Editing an antibody Fv against an SPT4 homolog

Target, the transcription elongation factor SPT4 homolog from Saliceae: MGSAAAQIPTSFGHELRACLRCRLVKTYDQFRESGCENCPFFKMDEDHERVVDCTTPNFTGIISVMDPSRSWAARWLRIGRFVPGCYTLAVSEALPEDLQNLCEDERVPYIPPKRV

Starting antibody: VH: DVQLQESGPSLVKPSQTLSLTCSVTGDSVDNGYWSWIRKFPGNRLEYMGYVFLEGFTFYNPSLKSRISITRDTSKNQYYLDLNSVTTEDTATYYCANIANDYWGQGTLVTVSA VL: DIVLTQSPATLSVTPGNSVSLSCRASQSVSASLHWYQQKSHESPRLLIKYADLRESGIPSRFSGSGSGTDFTLSINSVETEDFGMYFCQQTKGWLTTFGGGTKLEIK

Predicted complex (target, then binder):
């Protein structure tokens, strides 16, 4: 394994959230402690407002992806360049506008959800 | 809009099973957490449990031997079964998706002989 | 189980005045503490999530503060529509629990 894997949720408790940009699934506490491994520019570490703004509880499906660069599911989900971890198939909310602007400033891709 | 509506009997006899249905419109019960919560006389709220992705469930340990929460995605409904009820189970029962602040109106269930 | 103790049990206030409602946890819940309003014959309504984040559509006169074990819901310039029950809820533990509630009533 060439890169460090993201933290894996230890349970399907009330606090599971998905990153609105990369769809990584972790618990609220894991996002608060360590942020999103794929999206360090969100600076979720120790900032619960950033955790709440950059993640959502509204997601559909979970898959475990151990080699994202060679997984057809990871290519379909556009996570092939992300770290190994648990990912949701879809989120039903968009990233807030100011954080979408941050993604543009950081020159990283963001693909909004089609609708809910 | 997402709407949740409880349905079922308002009166149940002791030792029977309390069975309630939550009908959901505007969102799918196979996404996220779908919970039952009850409010006793005297305004004490108790989280009963949920059904989650792939049919995983969590139950309040105080109810674990008596409670079952299931769902039917084709009807977009989920259910509460509480076995062996007593008068102490008299409460208003809510179905809810707490993370999204979706709540039903609540249904009062009275357990009496 | 994490026990949430709300005080006072009843709070009488004249509209226009400000109030503070307390919620204390039996152990740290970090910021995973949420506030709900429930009026008579209605379902609960989320006001504040994660201690101090106001839910969309909630008037700015509602605010929350605290972390760990001591939390406060503040209502500046109470309006007549604000009367009802207020509950805190924690989601830090495996079992979510609620406080016993504070009734806000007109003086």
């Amino acid at each position: 394994m060439g890169s460090a894997a993201a933290q894996i949720p230890t349970s399907f408790g009330h606090e599971l959230r998905a990153c609105l940009r990369c769809r990584l699934v972790k618990t609220y506490d894991q996002f608060r402690e360590s942020g999103c491994e794929n999206c360090p520019f969100f600076k979720m570490d120790e900032d619960h407002e950033r955790v709440v703004d950059c993640t959502t509880p509204n997601f559909t499906g979970i898959i475990s992806v151990m080699d994202p660069s060679r997984s057809w599911a990871a290519r379909w989900l556009r996570i092939g360049r992300f770290v190994p971890g648990c990912y949701t198939l879809a989120v039903s909310e968009a990233l807030p506008e100011d954080l979408q602007n941050l993604c543009e400033d950081e020159r990283v891709p963001y693909i909004p959800p089609k609708r809910v | 809009d997402v709407q949740l509506q409880e349905s079922g009997p308002s009166l149940v006899k002791p030792s029977q099973t309390l069975s309630l249905t939550c009908s959901v419109t505007g969102d799918s019960v196979d996404n996220g957490y779908w919970s039952w919560i009850r409010k006793f006389p005297g305004n004490r709220l108790e989280y009963m449990g949920y059904v989650f992705l792939e049919g995983f469930t969590f139950y309040n340990p105080s109810l674990k031997s008596r409670i079952s929460i299931t769902r039917d995605t084709s009807k977009n409904q989920y259910y509460l079964d509480l076995n062996s009820v007593t008068t102490e189970d008299t409460a208003t029962y809510y179905c809810a998706n707490i993370a999204n602040d979706y709540w039903g109106q609540g249904t009062l269930v009275t357990v009496s002989a | 189980d994490i026990v949430l103790t709300q005080s006072p049990a009843t709070l009488s206030v004249t509209p226009g005045n400000s109030v503070s409602l307390s919620c204390r946890a039996s152990q740290s819940v970090s910021a995973s503490l949420h506030w709900y309003q429930q009026k008579s014959h209605e379902s609960p309504r989320l006001l504040i999530k994660y201690a101090d984040l106001r839910e969309s559509g909630i008037p700015s006169r509602f605010s929350g503060s605290g972390s760990g074990t001591d939390f406060t819901l503040s209502i500046n310039s109470v309006e007549t529509e604000d009367f009802g029950m207020y509950f805190c809820q924690q989601t830090k533990g495996w079992l979510t629990t609620f406080g016993g509630g504070t009734k806000l009533e007109i003086k």

The site includes the target's loops at Ser11 to Leu16 and Pro57 to Gly61, strand residues Arg17 and Ile62, and helical residues Tyr28, Asp29, His48, Glu49 and Val52. Antibody residues are marked heavy or light, and all others are the target's. Numbering is sequential along each chain.

All structures and outcomes come from computational assessment of the interface, with nothing measured in a laboratory. Each candidate is built from, and compared with, the best design so far, called the incumbent.

1. Problem: Light Lys92 forms a salt bridge with Asp29, and light Trp94 grazes Ser11. What follows from light Lys92 to Arg with light Trp94 to Asp? Solution: A predicted gain, and both edits are kept. The arginine preserves the bridge and also rests against Asp29, while the aspartate brushes Ser11 and His14. A small polar residue may suit this loop, though either edit could be responsible.

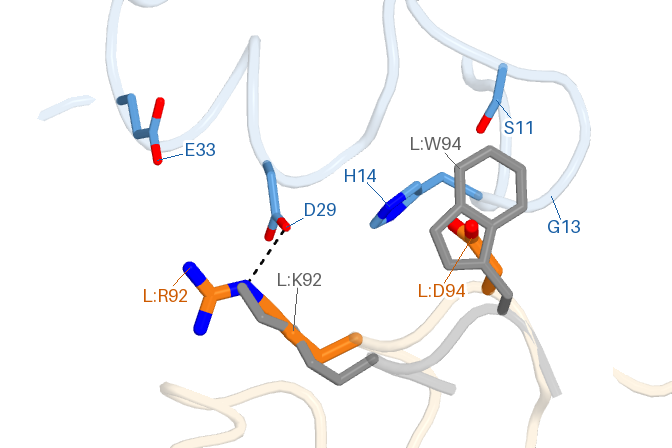
Light Lys92 to Arg and Trp94 to Asp near target Ser11, His14 and Asp29, with old side chains gray, new ones orange and target residues blue. Throughout, dashed lines are the polar contacts of just the one model drawn; some don't hold up in repeat predictions, and the text doesn't count them.

2. Problem: Light Leu53 lies against His48, Glu49 and Val52. How does light Leu53 to Asn fare? Solution: The predicted loss is large. The complex cannot be modelled with confidence, so the new contacts are unknown. This helical patch probably needs nonpolar cover.

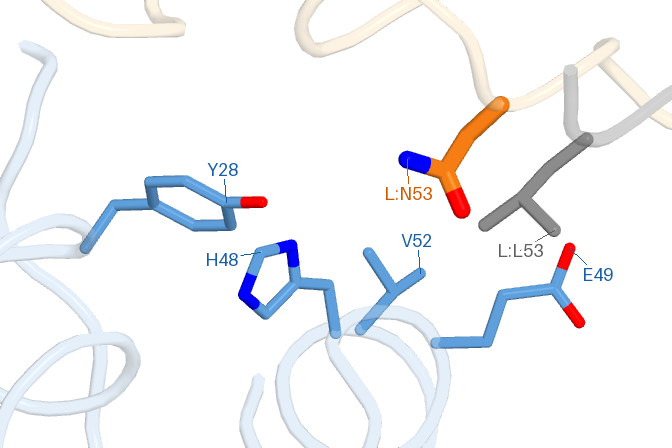
Light Leu53 to Asn beside target His48, Glu49 and Val52.

3. Problem: Heavy Tyr50 hydrogen-bonds to the Phe12 backbone. What does heavy Tyr50 to Phe do? Solution: The prediction is essentially unchanged, and the incumbent stays. Phenylalanine only skims Phe12 and His14, suggesting that the hydroxyl's bond adds little at this stage.

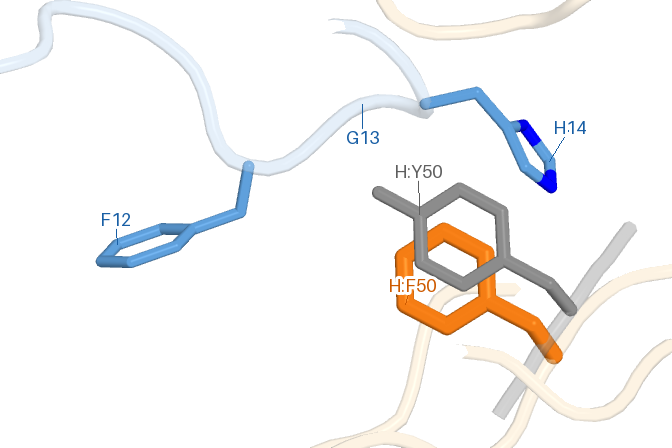
Heavy Tyr50 to Phe beside target Phe12, Gly13 and His14.

4. Problem: Heavy Phe52 contacts Phe12, Leu16, Phe59 and Ile62, heavy Leu53 lies along Phe59 to Ile62, and heavy Asn100 hydrogen-bonds to Asn58. What about heavy Phe52 to Met, Leu53 to Ile and Asn100 to Ser? Solution: They bring a predicted loss. Serine keeps the Asn58 bond, but methionine finds no lasting contact, isoleucine just reaches Thr60 and Gly61, and light Tyr50 loses its bond to Glu15. Poorer hydrophobic packing is the likely cause.

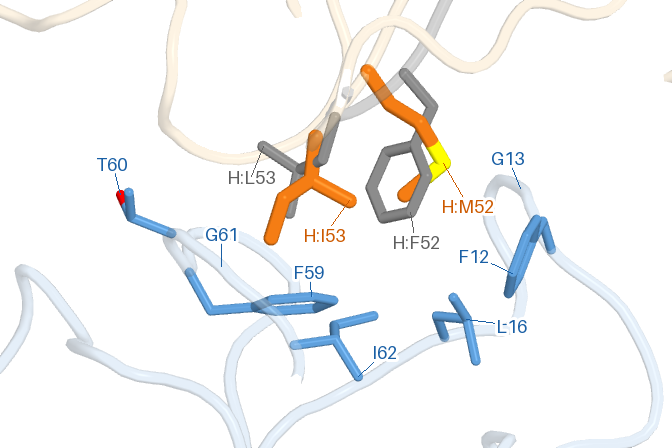
Heavy Phe52 to Met and Leu53 to Ile near target Phe12, Phe59 and Ile62.

5. Problem: Heavy Ser35 has no consistent target contact. What comes of heavy Ser35 to Tyr? Solution: A predicted gain makes this the incumbent. The tyrosine lightly touches Glu15, heavy Gly32 gains a backbone hydrogen bond with Phe59, and light Tyr50 gives up its Glu15 bond. The larger side chain may fill spare room and settle its loop.

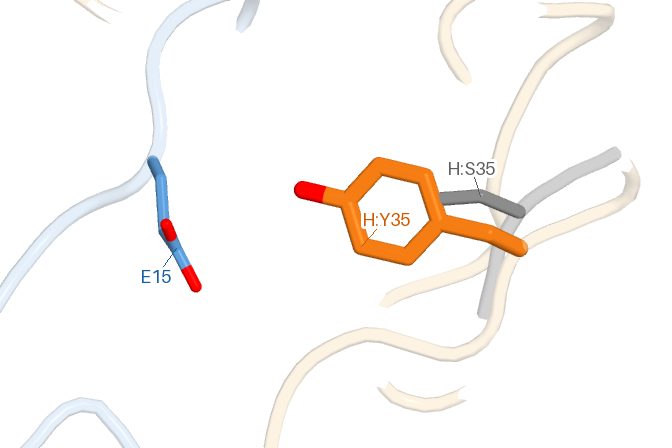
Heavy Ser35 to Tyr beside target Glu15.

6. Problem: Light Asp94 now hydrogen-bonds to Ser11. How does light Asp94 to Tyr compare? Solution: It gives a large predicted loss. The bond disappears and the ring merely grazes His14, so a compact hydrogen-bond acceptor seems to fit better than a bulky aromatic.

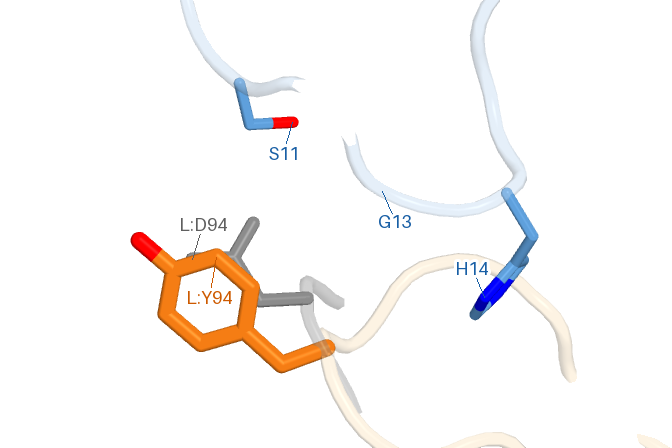
Light Asp94 to Tyr near target Ser11, Gly13 and His14.

7. Problem: Heavy Phe58 rests on Gly13, light Ser32 brushes Tyr28 and Asp29, and light Leu53 covers His48, Glu49 and Val52. What happens with heavy Phe58 to Leu, light Ser32 to Lys and light Leu53 to Gln? Solution: The result is a large predicted loss, with no reliable placement on the target. As in candidate 2, a polar amide replaces light Leu53, which makes that edit the main suspect without clearing the others.

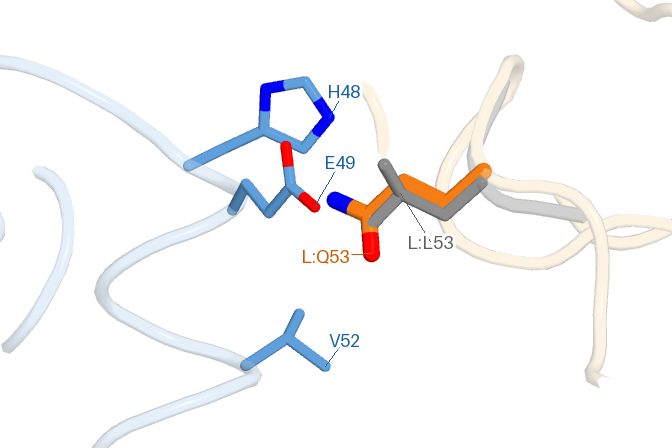
Light Leu53 to Gln, laid onto the earlier design's pose, near target His48, Glu49 and Val52.

8. Problem: Heavy Asn31 touches Asn58 and hydrogen-bonds to Ser92 and the Phe59 backbone, while light Asp94 bonds to Ser11. What do heavy Asn31 to Leu and light Asp94 to Tyr yield? Solution: A large predicted loss. Packing replaces those bonds, with leucine on Asn58 and Phe59 and tyrosine on Gly13. Given candidate 6, the tyrosine alone could explain it.

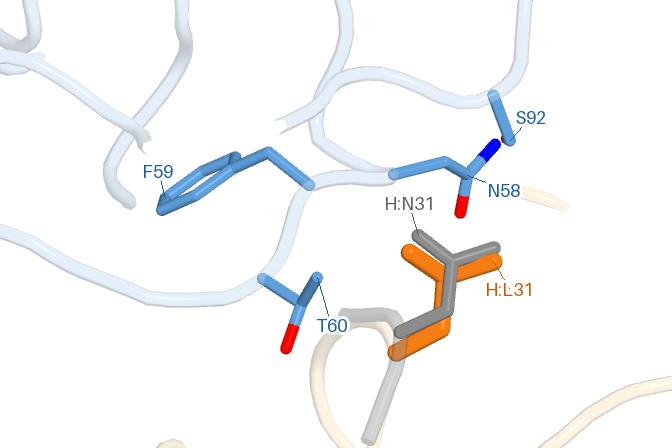
Heavy Asn31 to Leu near target Asn58, Phe59 and Ser92.

9. Problem: Heavy Asn31 bonds to Phe59 and Ser92, and heavy Tyr50 to the backbone of Phe12 and Gly13. What of heavy Asn31 to His with heavy Tyr50 to Ser? Solution: This pair shows a predicted loss. Histidine lies against Asn58, Phe59 and Thr60, serine falls out of contact, and light Asp94 loses its Ser11 bond. Since phenylalanine is tolerated at heavy 50, the missing ring may matter.

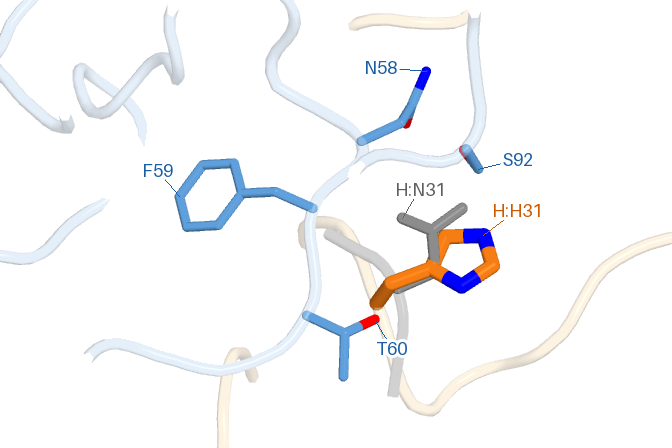
Heavy Asn31 to His near target Asn58, Phe59 and Thr60.

10. Problem: Heavy Leu53 contacts Gly61 and Ile62, heavy Asn97 grazes Asn58, and heavy Ala99 sits on Pro57. Where do heavy Leu53 to Asn, Asn97 to Lys and Ala99 to Ser lead? Solution: To a predicted gain, and all three carry forward. The new asparagine touches Thr60 and hydrogen-bonds to the backbone of Phe59 and Gly61. Lysine and serine both bond to Asn58, and serine still meets Pro57. Together they plausibly satisfy this loop's exposed polar groups.

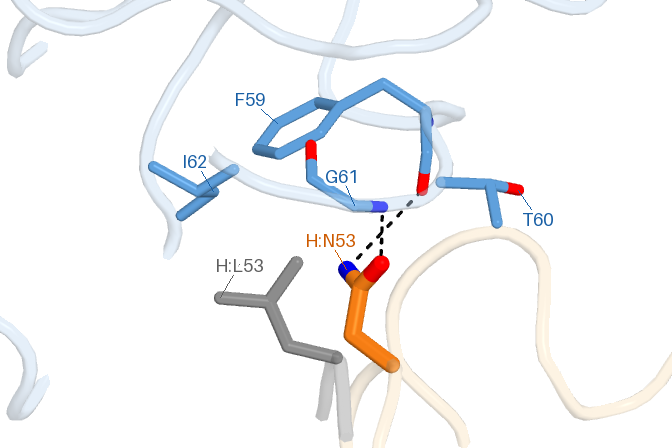
Heavy Leu53 to Asn beside target Phe59, Thr60 and Gly61.

11. Problem: Heavy Tyr35 now hydrogen-bonds to Glu15, and light Arg92 pairs with Asp29. How do heavy Tyr35 to His and light Arg92 to Leu perform? Solution: A loss is predicted. Histidine contacts His14 instead, and leucine scarcely reaches Asp29. Depriving both acidic residues of their partners probably costs the design.

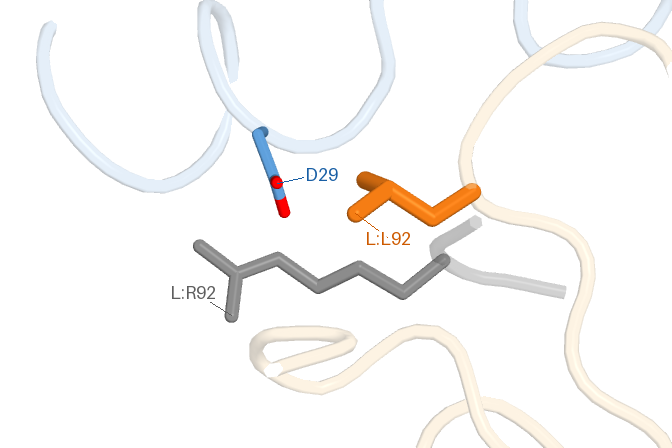
Light Arg92 to Leu beside target Asp29.

12. Problem: Heavy Asn31 bonds to Phe59 and Ser92, while heavy Thr57 and heavy Asp101 lack stable target contacts. What results from heavy Asn31 to Val, Thr57 to Ile and Asp101 to Gly? Solution: The candidate takes a predicted loss. Valine rests on Asn58 and Phe59 without hydrogen bonds, and the other two remain out of contact. The cost could be indirect, perhaps from glycine loosening the loop that faces Asn58.

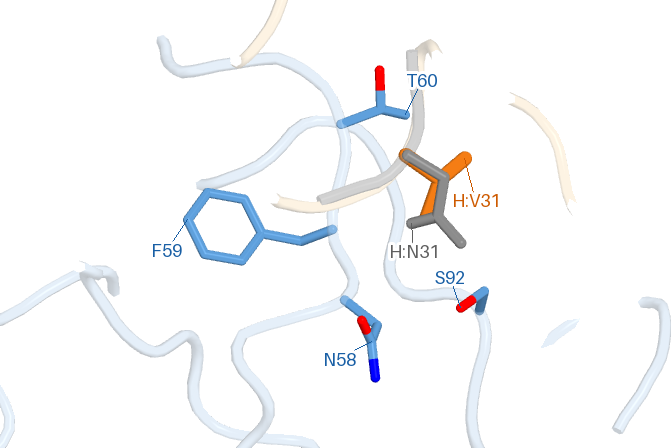
Heavy Asn31 to Val near target Asn58, Phe59 and Ser92.

13. Problem: Heavy Phe52 presses on Phe59 and Ile62, and heavy Asn53 bonds to the backbone of Phe59 and Gly61. What is the effect of heavy Phe52 to Val with heavy Asn53 to Ser? Solution: It is a predicted loss. Valine loses touch with the target, while serine keeps the Gly61 bond but not the one to Phe59. As in candidate 4, removing the aromatic ring likely leaves hydrophobic surface uncovered.

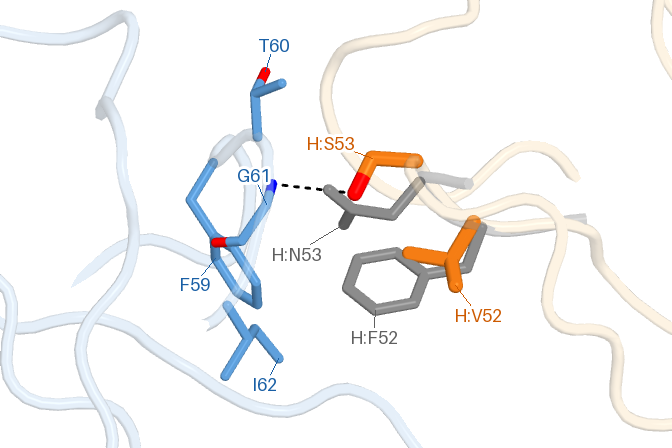
Heavy Phe52 to Val and Asn53 to Ser near target Phe59, Gly61 and Ile62.

14. Problem: Heavy Asn31 engages Asn58, Phe59 and Ser92, and heavy Phe58 covers Gly13. How do heavy Asn31 to Ser and Phe58 to Glu fare? Solution: They produce a predicted loss. Serine retains only the Ser92 bond, glutamate skims Gly13 and His14, and heavy Tyr35 lets go of Glu15. A disturbed fit along that loop may be responsible.

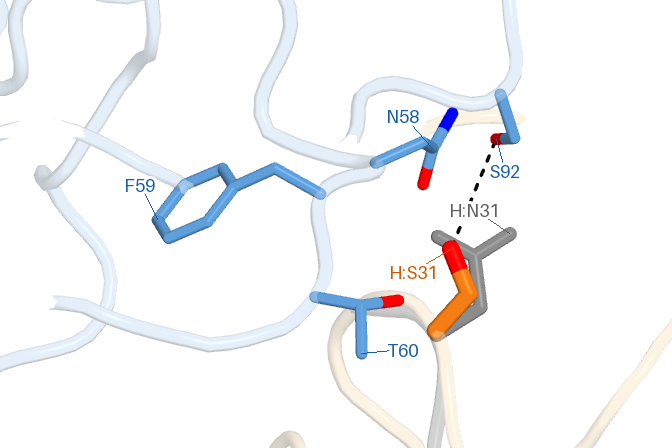
Heavy Asn31 to Ser near target Asn58, Phe59 and Ser92.

15. Problem: Heavy Asn31 bonds to Phe59 and Ser92, whereas heavy Asp101 and light Thr96 have no regular target partner. What about heavy Asn31 to Val, heavy Asp101 to Gly and light Thr96 to Ile? Solution: A predicted loss leaves the incumbent in place. Of the new residues, only valine meets the target, at Asn58 and Phe59. Both heavy edits recur from candidate 12, and the contacts cannot apportion blame.

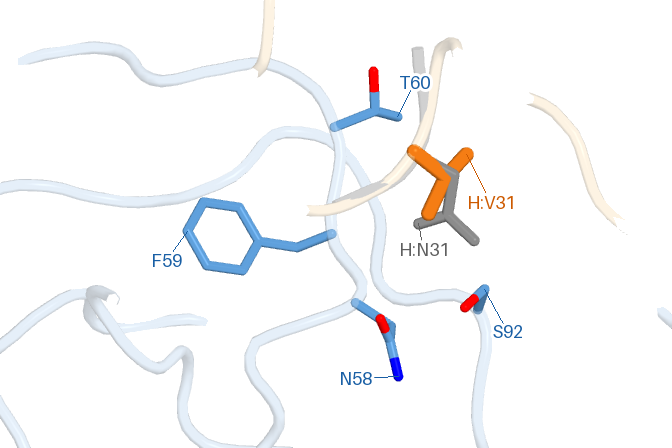
Heavy Asn31 to Val beside target Asn58, Phe59 and Thr60.

16. Problem: Heavy Asn31 bonds to Phe59 and Ser92, while heavy Gly55 and heavy Thr57 make no lasting target contact. What follows from heavy Asn31 to Val, Gly55 to Glu and Thr57 to Ile? Solution: A gain is predicted, and all three are kept. Valine rests on Asn58 and Phe59, and the other two stay out of contact. Heavy Tyr33 gains packing on Phe59, and heavy Tyr50 on Gly13 and His14, although heavy Asn53 loses its Phe59 bond. Comparison with candidate 12 points to adding heavy Glu55, retaining heavy Asp101, or both, for reasons that direct contacts do not explain.

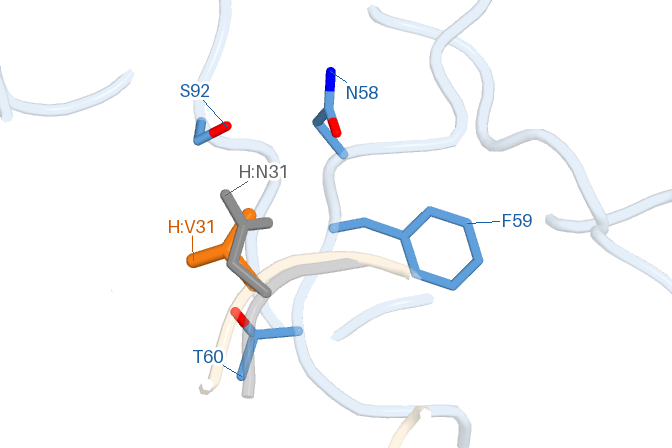
Heavy Asn31 to Val with target Asn58, Phe59, Thr60 and Ser92.

Candidate 16 is the best overall, a large predicted gain over the start, and its interface is confidently modelled. It carries heavy Val31, Tyr35, Asn53, Glu55, Ile57, Lys97 and Ser99, with light Arg92 and Asp94.

Final antibody: VH: DVQLQESGPSLVKPSQTLSLTCSVTGDSVDVGYWYWIRKFPGNRLEYMGYVFNEEFIFYNPSLKSRISITRDTSKNQYYLDLNSVTTEDTATYYCAKISNDYWGQGTLVTVSA VL: DIVLTQSPATLSVTPGNSVSLSCRASQSVSASLHWYQQKSHESPRLLIKYADLRESGIPSRFSGSGSGTDFTLSINSVETEDFGMYFCQQTRGDLTTFGGGTKLEIK

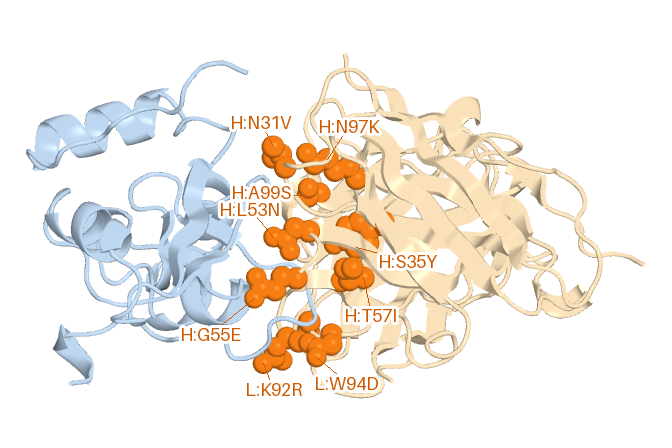
The final complex, with the target pale blue, the antibody pale orange and side chains that differ from the start as orange spheres.

What does this target want from a binder? On the light chain, the predictions favor nonpolar leucine at 53 against His48, Glu49 and Val52, a positive charge at 92 facing Asp29, and a compact acceptor such as aspartate at 94 for Ser11 and His14. Light Tyr50 and light Asp52 bond to Arg17 and His48 respectively, but are untested.

On the heavy chain, they favor aromatic rings at 50, 52 and probably 58, covering the region around Gly13, Phe59 and Ile62, plus tyrosine at 35 for Glu15. Polar residues at heavy 53, 97, 99 and 100 appear to suit the loop around Asn58, though that evidence comes from combined edits. Heavy 31 can do without side-chain hydrogen bonds in a suitable context.

The predictions argue most clearly against a polar amide at light 53 or tyrosine at light 94. More tentatively, they discourage stripping away the heavy chain's interface rings, removing the partners of Glu15 and Asp29, or putting glycine at heavy 101.